Interviewer: What is the target?

Designer: A YcgL domain-containing protein from Pseudomonadota, possibly just one domain of it. The binder is a nanobody.

Interviewer: The target's sequence is: MKCAVYRSNKKEGAYVYCADGFRLSELPDELQVMLGACEMVMNLQLDEHQKLGREDIQKVRQNLKQQGYHLQMPAKESIGVIEFN

The starting nanobody is: QVQLQESGGGLVQAGGSLRLSCAASGHTDNILNMGWFRQAPGKEREFVGAIFWFSGRTSYADSVKDRFTISRDNAKNTVYLEMNNLKPEDTAVYYCAAAEIYSDRLGPPEEYDYWGQGTQVTVSS

Co-folded model of the target and the binder:
Amino acid sequence: MKCAVYRSNKKEGAYVYCADGFRLSELPDELQVMLGACEMVMNLQLDEHQKLGREDIQKVRQNLKQQGYHLQMPAKESIGVIEFN
Amino acid sequence: QVQLQESGGGLVQAGGSLRLSCAASGHTDNILNMGWFRQAPGKEREFVGAIFWFSGRTSYADSVKDRFTISRDNAKNTVYLEMNNLKPEDTAVYYCAAAEIYSDRLGPPEEYDYWGQGTQVTVSS
């Protein structure tokens, strides 16, 4: 399963995976507003055994099949949950 | 981990108005939408309305569409429910909910990851 990975310039740390042939303009309008301009950062060949760091490969593959994209929101900083500023 | 706290509930006469608030705290950066639900005694939790966090676009249940308004104050991480022309059938515990997963289906409660404890609204005739 091929996909393109884009990084949001507006929402720091957010990425979107797009299935082959899926264009960023086909994202839901609400997500386009949040993500703003995006830059392609890589192409991936996803298989069932590939690891994606913090993402669940099965969930990513399911979203790509069902809706054509997968949104990866910025990591929640575990230190930031308990930090006092 | 997100904490939601409703406020602004109370007793009001039919035809009156009330504004509820829901303050979000904790890891709020990934909230994509927020919703309002209500539950009357002996009934299932009912969708009232929701707001998409980044666009500000709103959606409402038909029963409240012309009477209730949802708005957001980005600086305060707070959403509001302005309720006008209240009716006795609006009596319920009102809950705020937040979602970190995008869905364009705003009505199902299972689309929401975090819930407040609720605030009572009572509309007397």

Where is the site?

Designer: Numbering each chain sequentially, it spans the target's helical stretch around Glu30 and Met34, with nearby loop residues including Lys11, Pro28, Met73 and Lys76. All structures and binding outcomes here are computed predictions, and none has been measured.

Interviewer: What do L32P and E100D do?

Designer: They give a predicted loss against the start. The binder's Leu32, in CDR1, lies against target Met34 and Met73, while its Glu100, in CDR3, forms a salt bridge with target Lys76. Proline constrains the backbone and aspartate shortens the reach, either of which might explain why no reliable pose emerges.

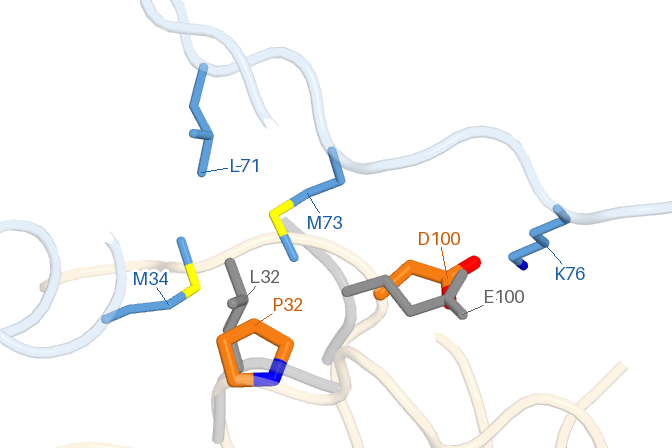
L32P and E100D are overlaid on the earlier pose near target Met34, Met73 and Lys76, with old side chains gray, new ones orange and target residues blue. Here and below, any dashes link polar atoms that lie close in one sampled model; some don't hold up in repeat predictions, and the text doesn't count them.

Interviewer: And D29N with F54Y?

Designer: This mutant scores above the start and becomes the current lead. Binder Asn29 keeps the backbone hydrogen bond to target Lys11 and adds another. In CDR2, Tyr54 retains phenylalanine's contact with target Met34 while also touching and hydrogen-bonding to Lys11. Both offer the lysine a polar partner, so either could be responsible.

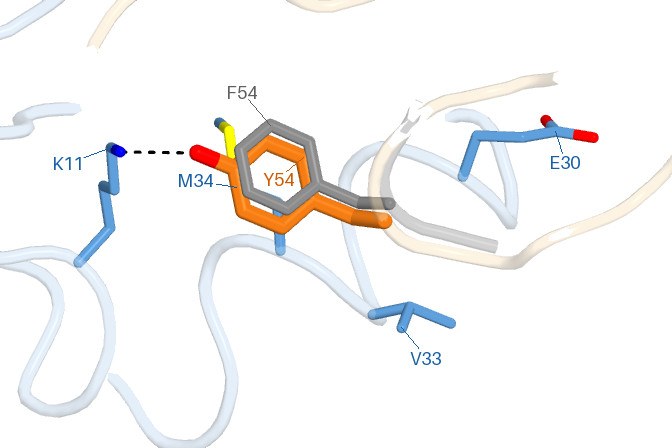
F54Y is shown with target Lys11, Glu30, Val33 and Met34.

Interviewer: What about L32V and Y54F?

Designer: The pair is inferior to the current lead by the score. The shorter Val32 reaches target Met73 but no longer Met34. Phe54 keeps its packing but, without the hydroxyl, loses the bond to Lys11. Binder Ser55 also loses contact with target Glu30.

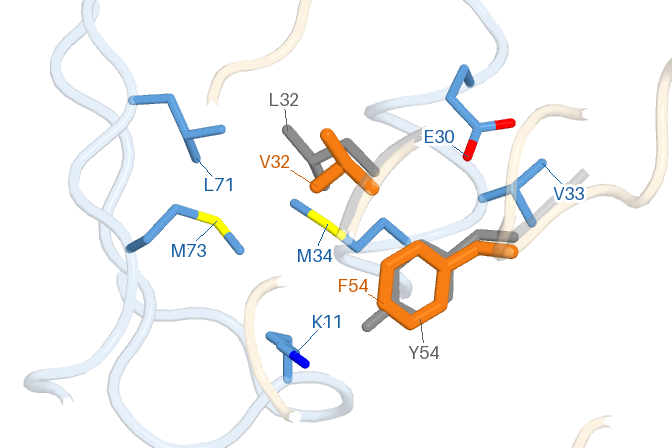
L32V and Y54F appear with target Lys11, Met34 and Met73.

Interviewer: F52L with E100W?

Designer: A large predicted loss. Binder Phe52, in CDR2, rests against target Glu30. Leucine removes that flat ring, and tryptophan cannot replace Glu100's salt bridge. The mutant has no dependable placement, so these causes are inferred.

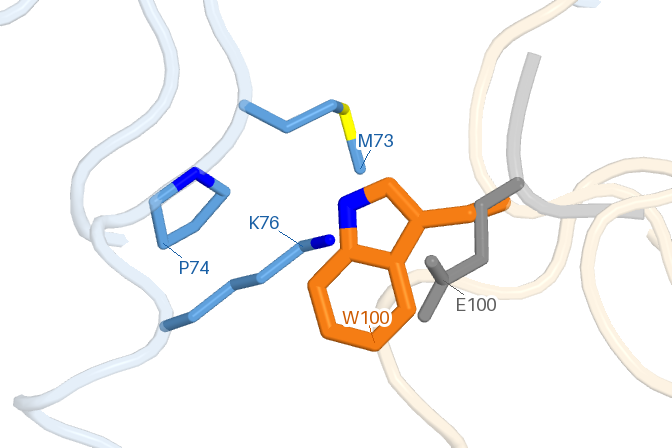
E100W is shown near target Met73, Pro74 and Lys76.

Interviewer: How do Y54F and Y102L fare?

Designer: They score far below the current lead. Binder Tyr102, in CDR3, covers target Pro28 and Leu31 and hydrogen-bonds to Glu30. Leucine has neither ring nor hydroxyl, and Phe54 lacks the hydroxyl for Lys11, which may be why the pose becomes uncertain.

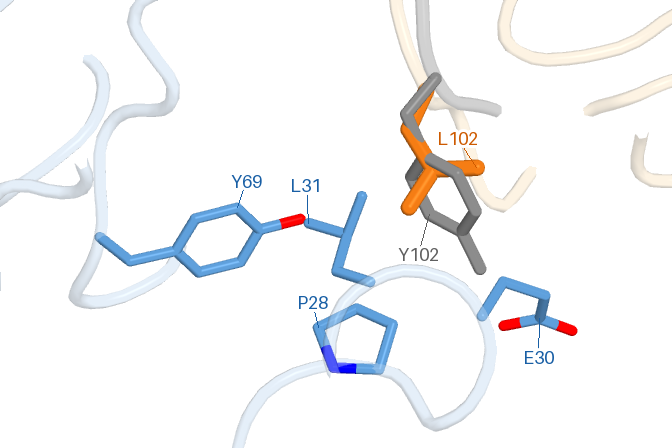
Y102L appears with target Pro28, Glu30 and Leu31.

Interviewer: Suppose Y54F comes with H27I.

Designer: That is predicted to be very harmful, leaving no trustworthy pose. Binder His27, in CDR1, only grazes target Lys76, and Phe54 has already appeared in well-defined complexes. The contacts don't explain so large a drop.

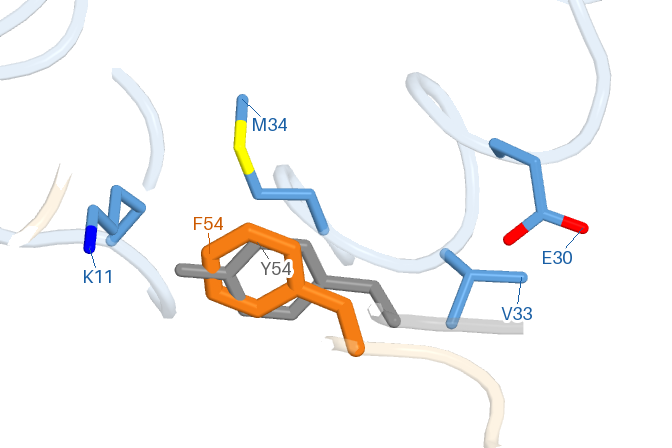
Y54F is shown beside target Lys11, Val33 and Met34.

Interviewer: F52L and Y102Q?

Designer: The predicted loss is large, and the binder's position is unresolved. Both of the rings that meet target Glu30 are gone. Glutamine can hydrogen-bond, but probably covers Pro28 and Leu31 poorly.

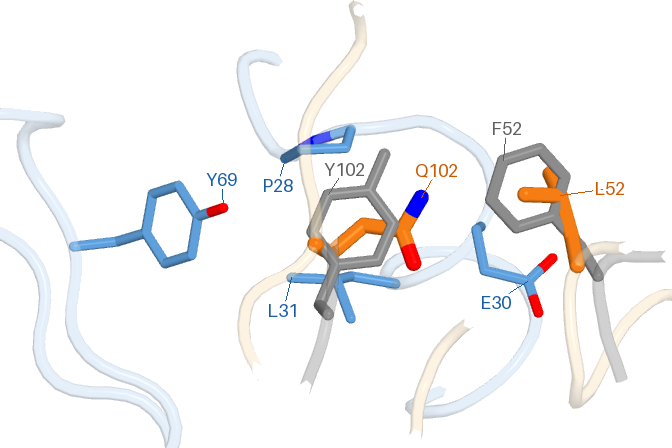
F52L and Y102Q appear with target Pro28, Glu30 and Leu31.

Interviewer: What happens with N30A and L32I?

Designer: The mutant scores below the current lead. Binder Asn30, in CDR1, touches target Met73 and hydrogen-bonds to the backbone of Pro74. Alanine has no amide, and isoleucine's earlier branching may fit the methionines less well. Without a credible pose, both explanations are tentative.

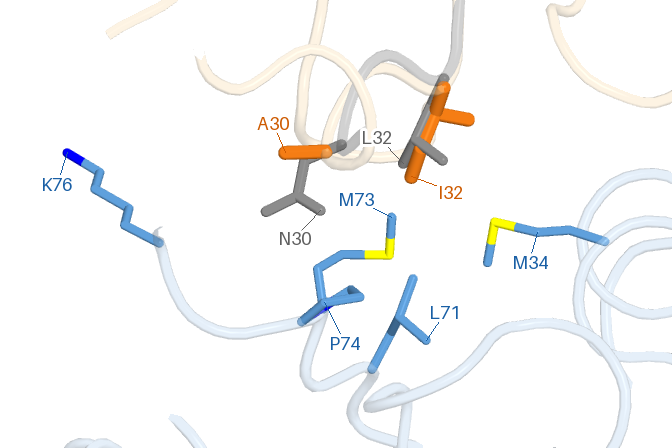
N30A and L32I are shown near target Met34, Met73 and Pro74.

Interviewer: And F52Y with W53N?

Designer: A predicted gain, making this the current lead. Tyr52 still lies against target Glu30. Binder Trp53 has no steady contact, whereas Asn53 makes a backbone hydrogen bond to Glu30. Neighbouring Tyr54 adds one too, and now packs against Glu30 and Val33, although binder Arg57 loses its salt bridge to Glu30. CDR2 seems to settle around the glutamate, but neither mutation can be credited alone.

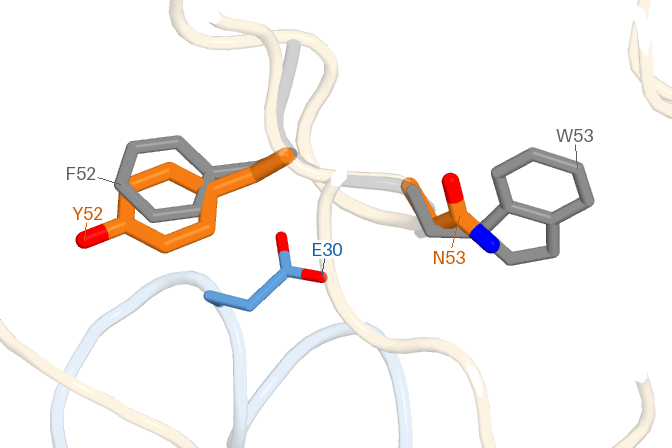
F52Y and W53N appear beside target Glu30.

Interviewer: N30D with Y54L?

Designer: By the score it is far inferior, and no convincing complex forms. Aspartate cannot donate a side-chain hydrogen bond to target Pro74's backbone. Leucine gives up the hydroxyl for Lys11 and the ring spanning Glu30, Val33 and Met34. Either could matter.

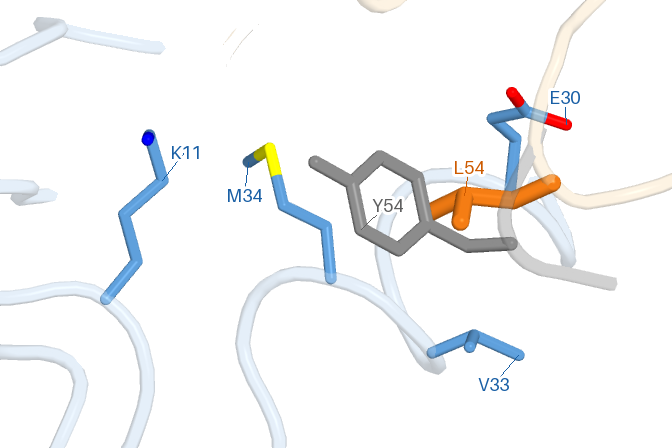
Y54L is shown with target Lys11, Glu30, Val33 and Met34.

Interviewer: How about N29R and Y52N?

Designer: They are predicted to be very harmful, with no reliable pose. Arginine would put positive charge where Asn29 bonds to target Lys11, inviting repulsion, while Asn52 offers Glu30 no ring.

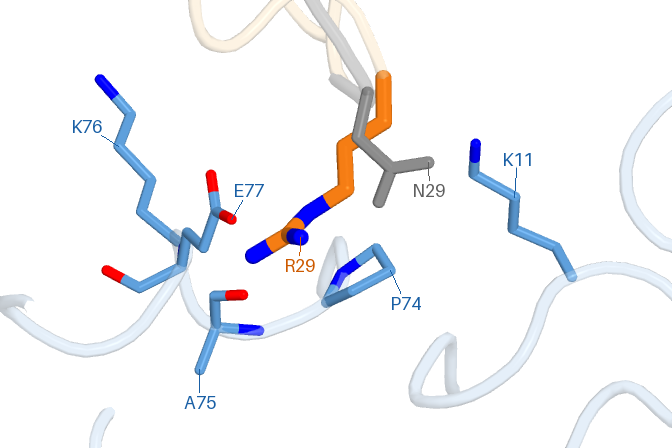
N29R is overlaid on the earlier pose near target Lys11 and Lys76.

Interviewer: N29D and N30D?

Designer: This mutant falls far below the current lead in score and cannot be placed with confidence. Asn29's extra bond to target Lys11 and Asn30's bond to Pro74 are both at stake. The start accommodates Asp29, so suspicion falls more on Asp30, or on the adjacent negative charges.

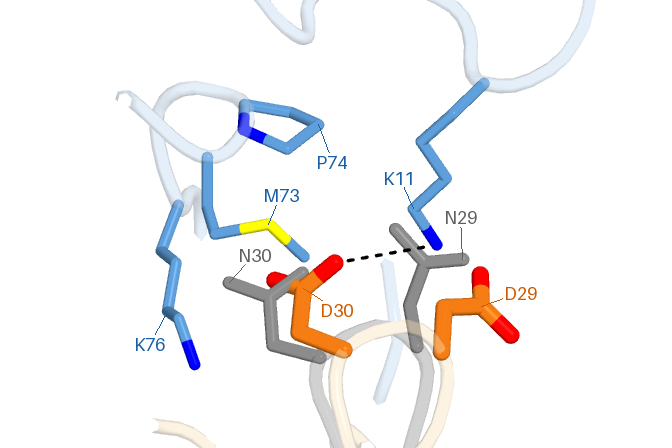
N29D and N30D appear with target Lys11, Met73 and Pro74.

Interviewer: What do Y52D and N53F do?

Designer: They bring a large predicted loss and an uncertain pose. Asp52 would replace a ring with negative charge beside target Glu30. Phe53 restores bulk, which might disturb the backbone bond Asn53 makes to that glutamate.

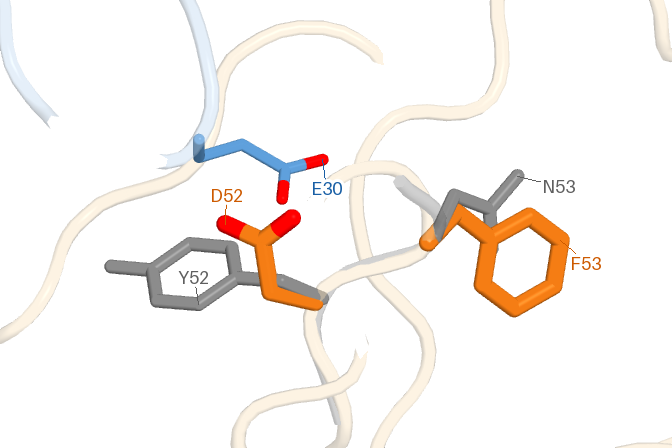
Y52D and N53F are overlaid on the earlier pose beside target Glu30.

Interviewer: And D113Q with Y114F?

Designer: The mutant is superior by the score and becomes the current lead. Both positions are in CDR3. Neither Asp113 nor Gln113 holds a steady target contact, and Phe114 only brushes target Lys76, to which Tyr114 hydrogen-bonds. The contacts don't account for the gain.

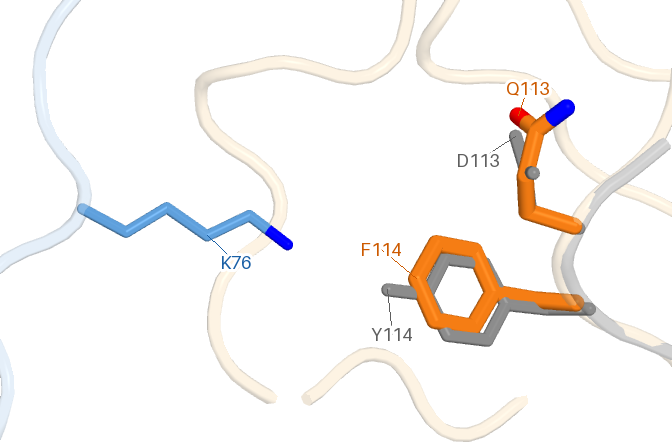
D113Q and Y114F are shown with target Lys76.

Interviewer: L32W with Y102F?

Designer: It scores far below the current lead. Trp32 keeps leucine's contacts with target Met34 and Met73 and adds Glu30, Leu31 and Leu71. Phe102 covers Pro28, Glu30 and Leu31, just as tyrosine does. Crowding or the missing hydroxyl might be responsible, but touching more of the target is no guarantee of a gain.

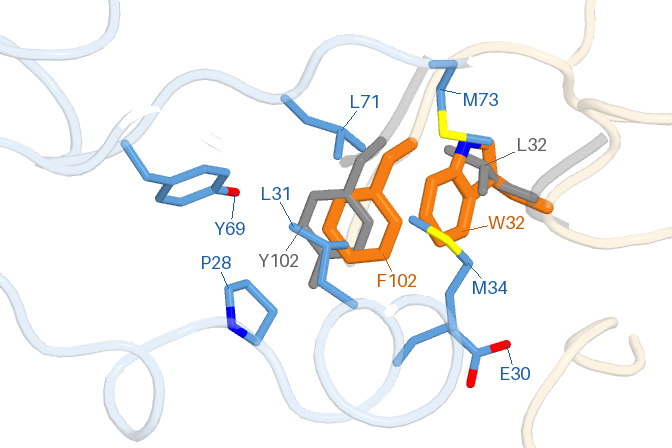
L32W and Y102F appear with target Pro28, Glu30, Leu31, Met34, Leu71 and Met73.

Interviewer: S55A and E100D?

Designer: The predicted loss is large, with no dependable pose. Binder Ser55, in CDR2, now bonds to target Glu30 through both backbone and side chain. Alanine lacks the hydroxyl, and Asp100 may fall short of Lys76.

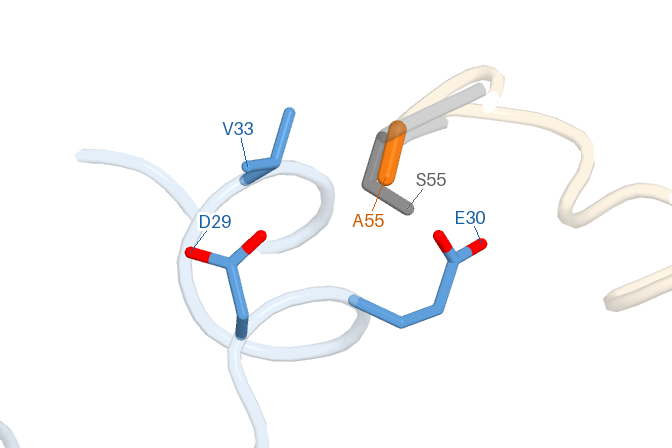
S55A is overlaid on the earlier pose near target Asp29, Glu30 and Val33.

Interviewer: What about H27K and Y52K?

Designer: They are far inferior by the score, and the pose is unresolved. Binder His27 now just skims target Glu77, and Tyr52 rests on Glu30. Lysines look complementary to both, but charge may not make up for losing the ring at 52.

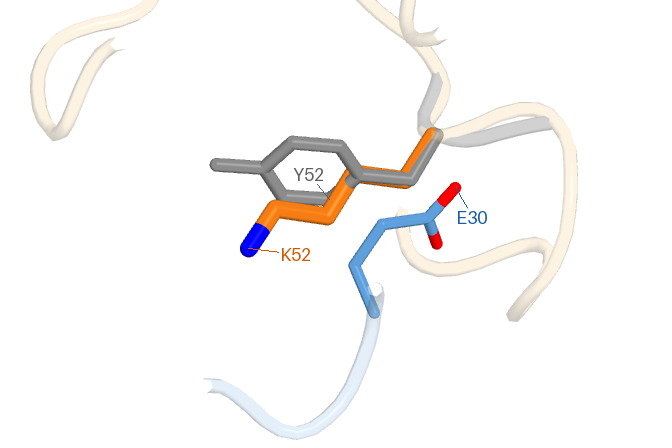
Y52K is overlaid on the earlier pose beside target Glu30.

Interviewer: Which design is best overall?

Designer: The one carrying D29N, F52Y, W53N, F54Y, D113Q and Y114F. It scores far above the start, with moderate confidence in its predicted interface.

Its sequence is: QVQLQESGGGLVQAGGSLRLSCAASGHTNNILNMGWFRQAPGKEREFVGAIYNYSGRTSYADSVKDRFTISRDNAKNTVYLEMNNLKPEDTAVYYCAAAEIYSDRLGPPEEYQFWGQGTQVTVSS

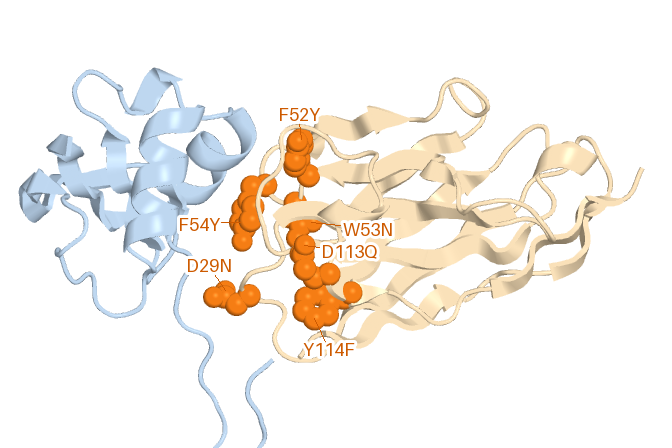
The final complex shows the target in pale blue, the binder in pale orange and side chains that differ from the start as orange spheres.

Interviewer: What does this target want from a binder?

Designer: The predictions favor surrounding target Glu30 with an aromatic ring at binder position 52, backbone hydrogen bonds from Asn53, Tyr54 and Ser55, and the serine's hydroxyl. Target Lys11 suits the neutral polar groups of Asn29 and Tyr54. Elsewhere on the binder, they favor Asn30's amide for Pro74, a medium-sized Leu32 against the two methionines, Glu100's reach to Lys76, and Tyr102 over Pro28 and Leu31.

Since mutations come in pairs, individual preferences remain inferences. The predictions argue against removing the rings at 52, 54 or 102, putting charge at 30 or 52, reshaping Leu32, and shortening or neutralizing Glu100.